# Nanobody variants against Shewanella oneidensis acylphosphatase

Target, acylphosphatase from Shewanella oneidensis: MKRVLIKLTGKVQGVGCRRTTLAKARVLGVTGYVTNCVDGSVEVLAQGSHVAVDNLIAWCQAGVPCTVGLRVDVEEYQGDDIYLDFSIVR

Starting nanobody, numbered sequentially along the chain: EVQLVESGGGVVQPGRSLRLSCAASGFTLSDYVMHWVRQAPGKGLEWIGNIFIDGETPYNPSLKSLVTISRDDSTNTLYLQMNSLRAEDTAIYYCARGGGVETPGGYWGKGTLVTVSS

Predicted structure:
Amino acid sequence: MKRVLIKLTGKVQGVGCRRTTLAKARVLGVTGYVTNCVDGSVEVLAQGSHVAVDNLIAWCQAGVPCTVGLRVDVEEYQGDDIYLDFSIVR
Amino acid sequence: EVQLVESGGGVVQPGRSLRLSCAASGFTLSDYVMHWVRQAPGKGLEWIGNIFIDGETPYNPSLKSLVTISRDDSTNTLYLQMNSLRAEDTAIYYCARGGGVETPGGYWGKGTLVTVSS
């Protein structure tokens, strides 16, 4: 399985980014979470097959709907957490 | 209506093998990430492994050599093969299609009991 942490910056909070990401992650079969950060960014923890996680990354890089000035930063996640589904967390 | 029904549990001697089944209805298994999870008496839930939509099957590292997850799309059935069973494998075994904090999208079977005893 592949695990990544995706940081979305720009106008990404209050625009439907978390809901759109949730819908896409579920269609791809990616587990993990999406959350708003206090610094105004959105954080996505993506856990899944290599293909599914790569597809989610590519979708983010193509532009998450309703975002403006989007920058996508991806790093490998080293944690051992297991997520059964994908959810929005606070 | 989404339903998951586990079967194949029972009393088995240590060292034996057992295959559990999870019959799904109301949805297509291959469209979702499907999990096997167990709960031993007096313990919390333990993740066994899952099958991703594309068929990749990661396992709990402590169980990796002992279990195999598969699915049969023609019968919409998920399987858990367990080998070299030990007393510590005594548990209720569940199949699950994801769950959230509010559980509105989470579906679990009722479980099937496996007892490993001489």

All structures and effects described here are computed predictions, and no binding has been measured.

1. F52→P with D54→T, both in CDR2, reduces predicted binding. In the starting design, F52 lies against target M1, G48 and S49, while D54 hydrogen-bonds to target S49. The variant cannot be placed reliably, and either the lost ring or the lost carboxylate could be responsible. The start remains the incumbent.

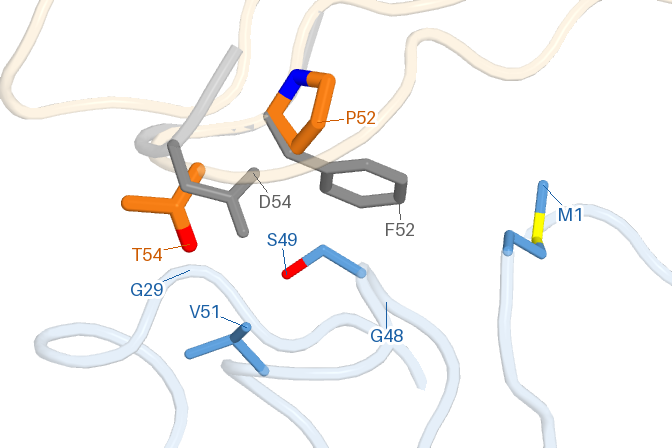
F52→P and D54→T on the earlier pose, with old side chains gray, new ones orange and target M1, G29, G48, S49 and V51 blue. Only one of the repeated predictions is pictured each time, with dashes for its possible hydrogen bonds; the discussion ignores those that don't recur across predictions.

2. G98→K, in CDR3, is expected to hurt greatly. The glycine only grazes target L84 and D85, and with lysine the binding geometry becomes uncertain. Although a nearby aspartate might seem to invite a positive charge, there may be no room for so long a side chain.

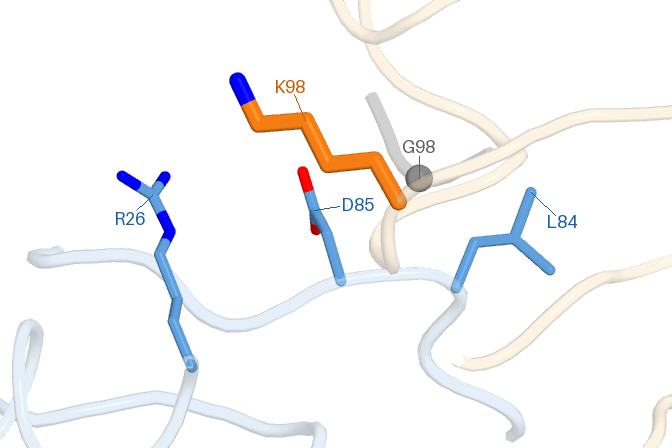
G98→K on the earlier pose, near target R26, L84 and D85.

3. H35→I with G98→T gives a much poorer predicted binder. H35, in CDR1, rests against target L84 and hydrogen-bonds to its backbone. An isoleucine side chain cannot make that bond, but without a dependable model its effect cannot be separated from that of threonine.

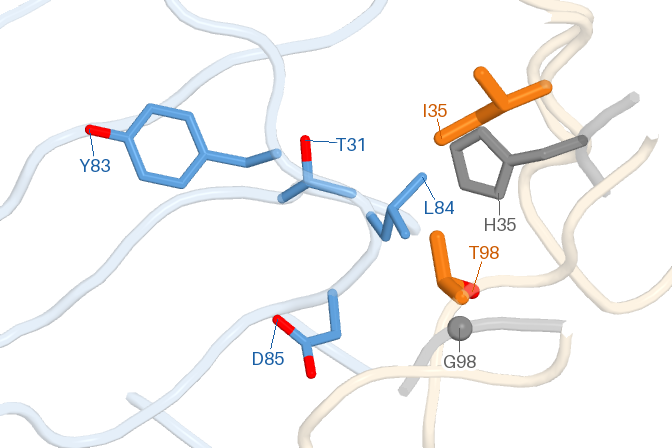
H35→I and G98→T with target T31, Y83, L84 and D85.

4. With F52→T and G99→K, predicted binding is reduced. The first mutation removes the aromatic ring, and the second replaces a glycine whose backbone hydrogen-bonds to target D85. Lysine could restrict the shape of CDR3, though the new contacts are uncertain.

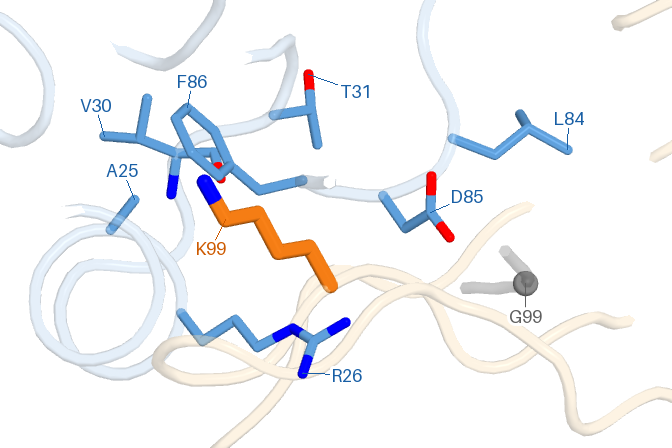
G99→K on the earlier pose, near target A25, R26, V30, T31, L84, D85 and F86.

5. V33→L, in CDR1, is expected to hurt. Valine sits against target G29, where the absence of a side chain allows a close approach to the backbone. Leucine is also nonpolar but yields no convincing complex, suggesting that shape matters here.

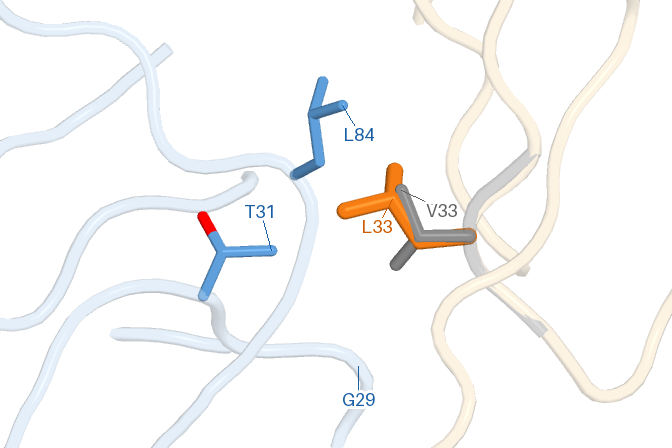
V33→L on the earlier pose, near target G29, T31 and L84.

6. Combining G98→L and G99→N sharply reduces predicted binding. The incumbent's glycines run beside target L84 and D85, whereas the variant has no well-defined placement. Added bulk may crowd this stretch or disturb the backbone bond from binder G99.

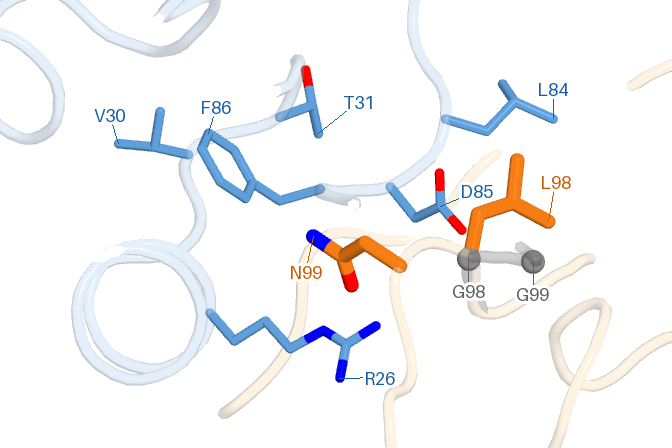
G98→L and G99→N on the earlier pose, near target R26, V30, T31, L84, D85 and F86.

7. With G98→A and G100→H, predicted binding is greatly improved. Alanine, like glycine, only brushes target L84 and D85, and position 100 exchanges a glancing contact with target D85 for equally light ones with R26 and V27. Elsewhere, binder E56 gains hydrogen bonds to the backbone and side chain of target H50. The local contacts do not explain the gain, although a methyl group might steady the loop without crowding it. This variant becomes the incumbent.

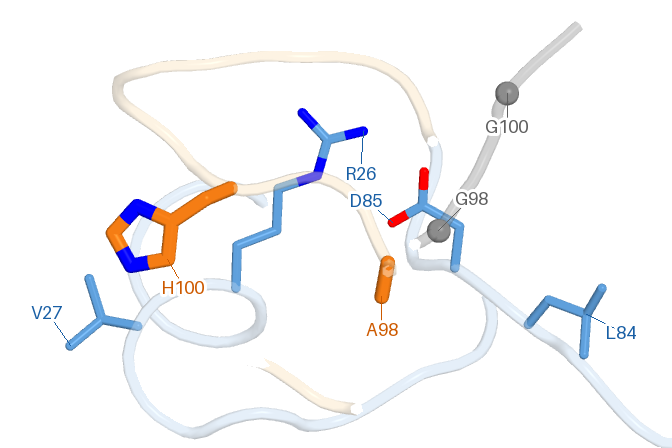
G98→A and G100→H with target R26, V27, L84 and D85.

8. F52→H makes a far poorer predicted binder, with no trustworthy orientation on the target. Histidine retains a ring but is smaller and more polar. The patch formed by target M1, G48 and S49 appears to prefer phenylalanine's broad nonpolar face.

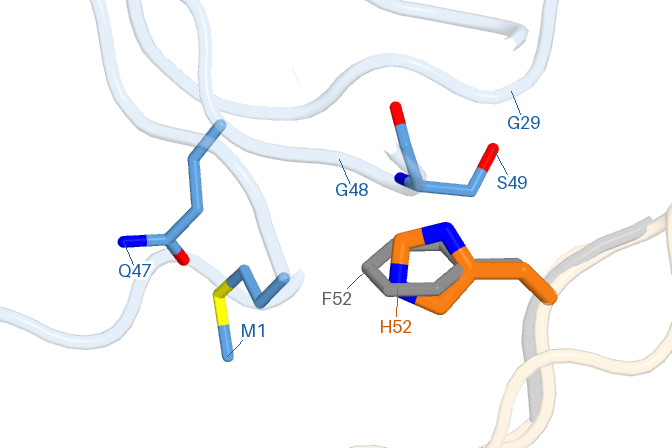
F52→H on the earlier pose, near target M1, G29, Q47, G48 and S49.

9. I53→L with T57→I, both in CDR2, is expected to help. Leucine meets target G29 just as isoleucine does, and position 57 has no persistent target contact before or after. The contacts leave the gain unexplained, and both mutations pass into the new incumbent.

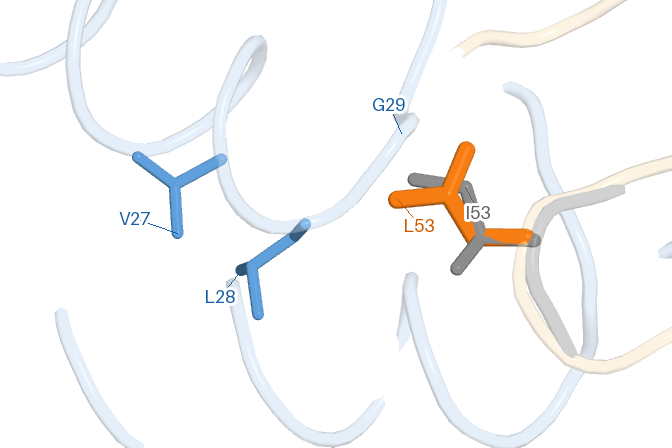
I53→L with target V27, L28 and G29.

10. D54→L greatly reduces predicted binding. Leucine branches much as aspartate does but cannot hydrogen-bond to target S49 through its side chain. Losing that polar link is a plausible cause, although the modelled complex is too uncertain to inspect.

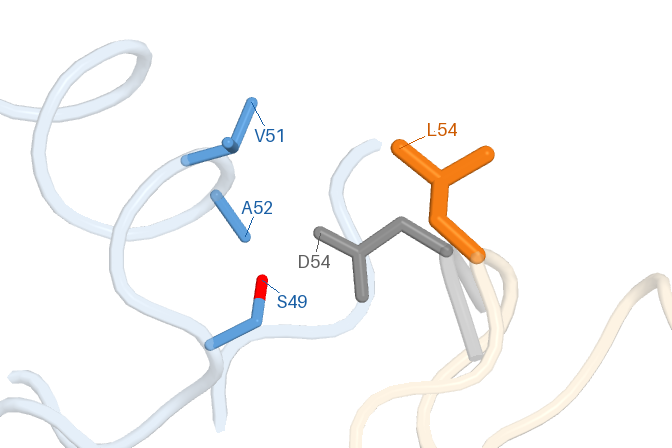
D54→L on the earlier pose, near target S49, V51 and A52.

11. H100→G gives a better predicted binder. In the incumbent's model, the H100 backbone now hydrogen-bonds to target R26. Glycine merely skims that arginine, but binder V101 gains a contact with target V27, so a more flexible loop may let the valines meet. This variant becomes the incumbent, retaining L53, I57 and A98.

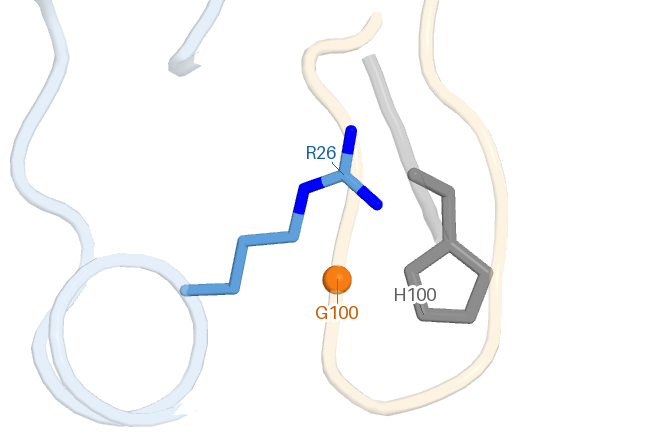
H100→G near target R26, with the old binder laid onto the new pose.

12. V33→N is expected to hurt severely. A polar amide replaces the hydrocarbon lying against target G29, and no reliable arrangement emerges. Together with the leucine result, this suggests a need for a side chain that is both compact and nonpolar.

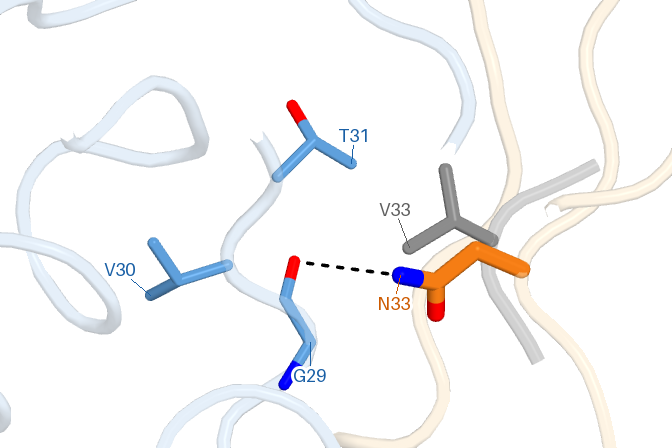
V33→N with target G29, V30 and T31.

13. After F52→M and D54→N, predicted binding is much reduced and the placement is unclear. Methionine offers target M1, G48 and S49 a flexible chain instead of a flat ring. Asparagine could in principle still bond to target S49, but lacks aspartate's charge. Either difference may matter.

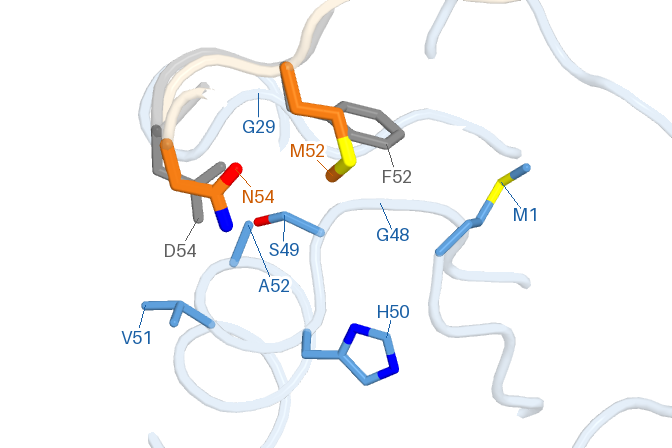
F52→M and D54→N on the earlier pose, near target M1, G29, G48, S49, H50, V51 and A52.

14. D54→E with G99→N yields a much poorer predicted binder. Glutamate keeps the hydrogen bond to target S49. Position 99 gives up its backbone bond to target D85, instead lying against and hydrogen-bonding to target R26, while binder V101 loses its contact with target V27. The new CDR3 contacts may be a poor exchange, though the longer acid at position 54 could also contribute.

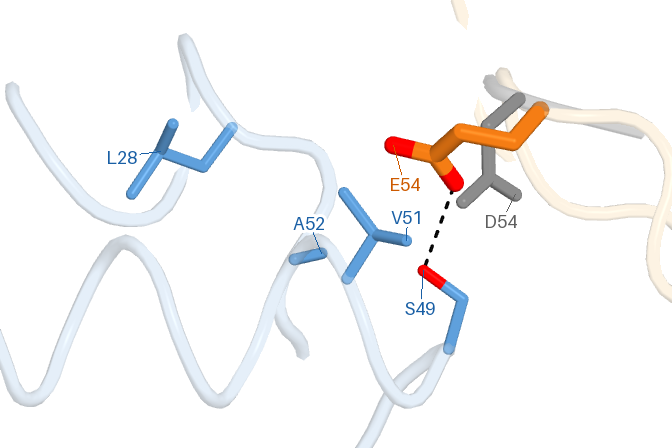
D54→E with target L28, S49, V51 and A52.

15. Pairing H35→F with G99→N is expected to hurt greatly. Phenylalanine cannot reproduce histidine's bond to the backbone of target L84, and asparagine may disturb the link to target D85. The new geometry is unresolved. Every variant containing N99 fares badly, but none tests it alone.

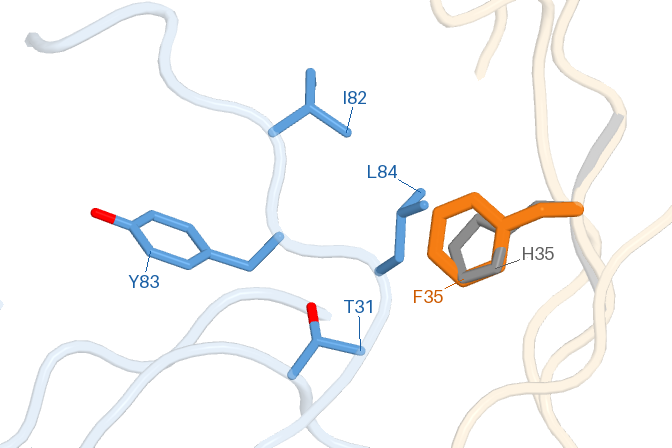
H35→F on the earlier pose, near target T31, I82, Y83 and L84.

16. D54→V and G100→E together strongly reduce predicted binding. Valine loses the hydrogen bond to target S49 and only grazes S49 and V51, while E100, like glycine, hardly engages target R26. The nanobody shifts: its F52 leaves target M1 and G48 for L28 and G29, its E56 settles against target H50, and its V37 parts from target L84. This suggests that D54 helps hold the orientation, although the mutations are not separated.

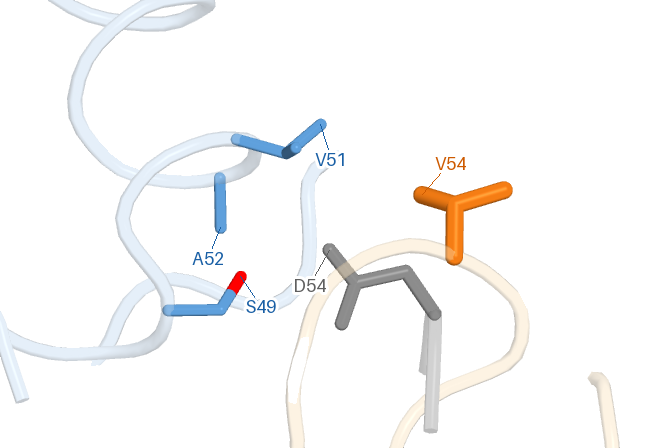
D54→V with target S49, V51 and A52.

17. V33→T produces a far poorer predicted binder. Threonine, close to valine in shape, replaces nonpolar contact with target G29 by a hydrogen bond to its backbone, and binder A98 loses the packing against target D85 seen in the incumbent. The new bond may not repay the cost of removing water from a hydroxyl group.

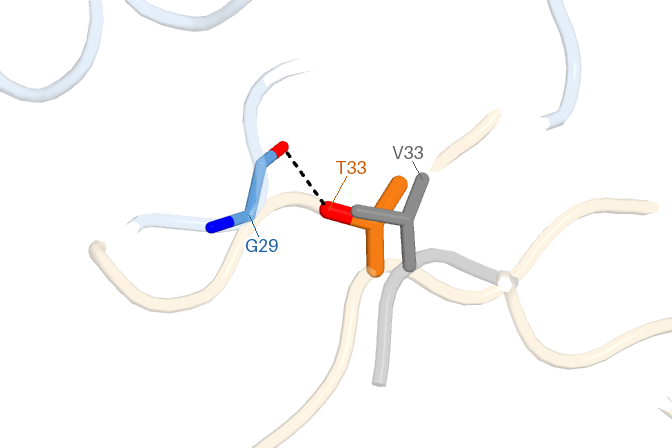
V33→T with target G29.

The best design is variant 11, which differs from the start by I53→L, T57→I and G98→A and is a much better predicted binder.

Its sequence is: EVQLVESGGGVVQPGRSLRLSCAASGFTLSDYVMHWVRQAPGKGLEWIGNIFLDGEIPYNPSLKSLVTISRDDSTNTLYLQMNSLRAEDTAIYYCARAGGVETPGGYWGKGTLVTVSS

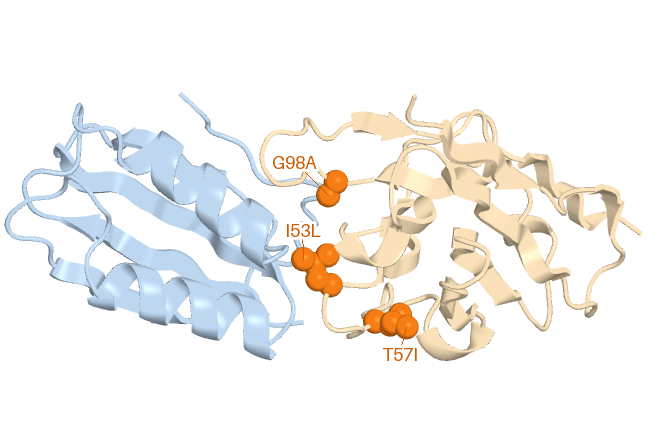
The final complex, with the target pale blue, the binder pale orange and side chains that differ from the start as orange spheres.

Against this target, the predictions favor nonpolar contacts flanked by well-placed hydrogen bonds. In CDR2, they favor phenylalanine at 52 against target M1, G48 and S49, aspartate at 54 bonded to target S49, and E56 bonded to target M1 and H50. Target G29 is best met by a compact, nonpolar valine at binder position 33, alongside L53. Target L84 takes a backbone hydrogen bond from binder H35 and packing from V37 and W108. Binder W47 covers target M1 and I82, with binder P58 also meeting that methionine, although these framework residues, E56 and P58 are never varied.

In CDR3, the predictions favor small residues: alanine at 98 and glycines at 99 and 100. With these, the backbone of binder G99 and G105 bonds to target D85, that of binder T103 bonds to target R26, and binder V101 reaches target V27. They disfavor bulk at 98, extra length or polarity at 33, replacement of the phenyl ring at 52 and nonpolar residues at 54. Changes at 35 and 99 also appear best avoided, though that evidence comes only from paired mutations.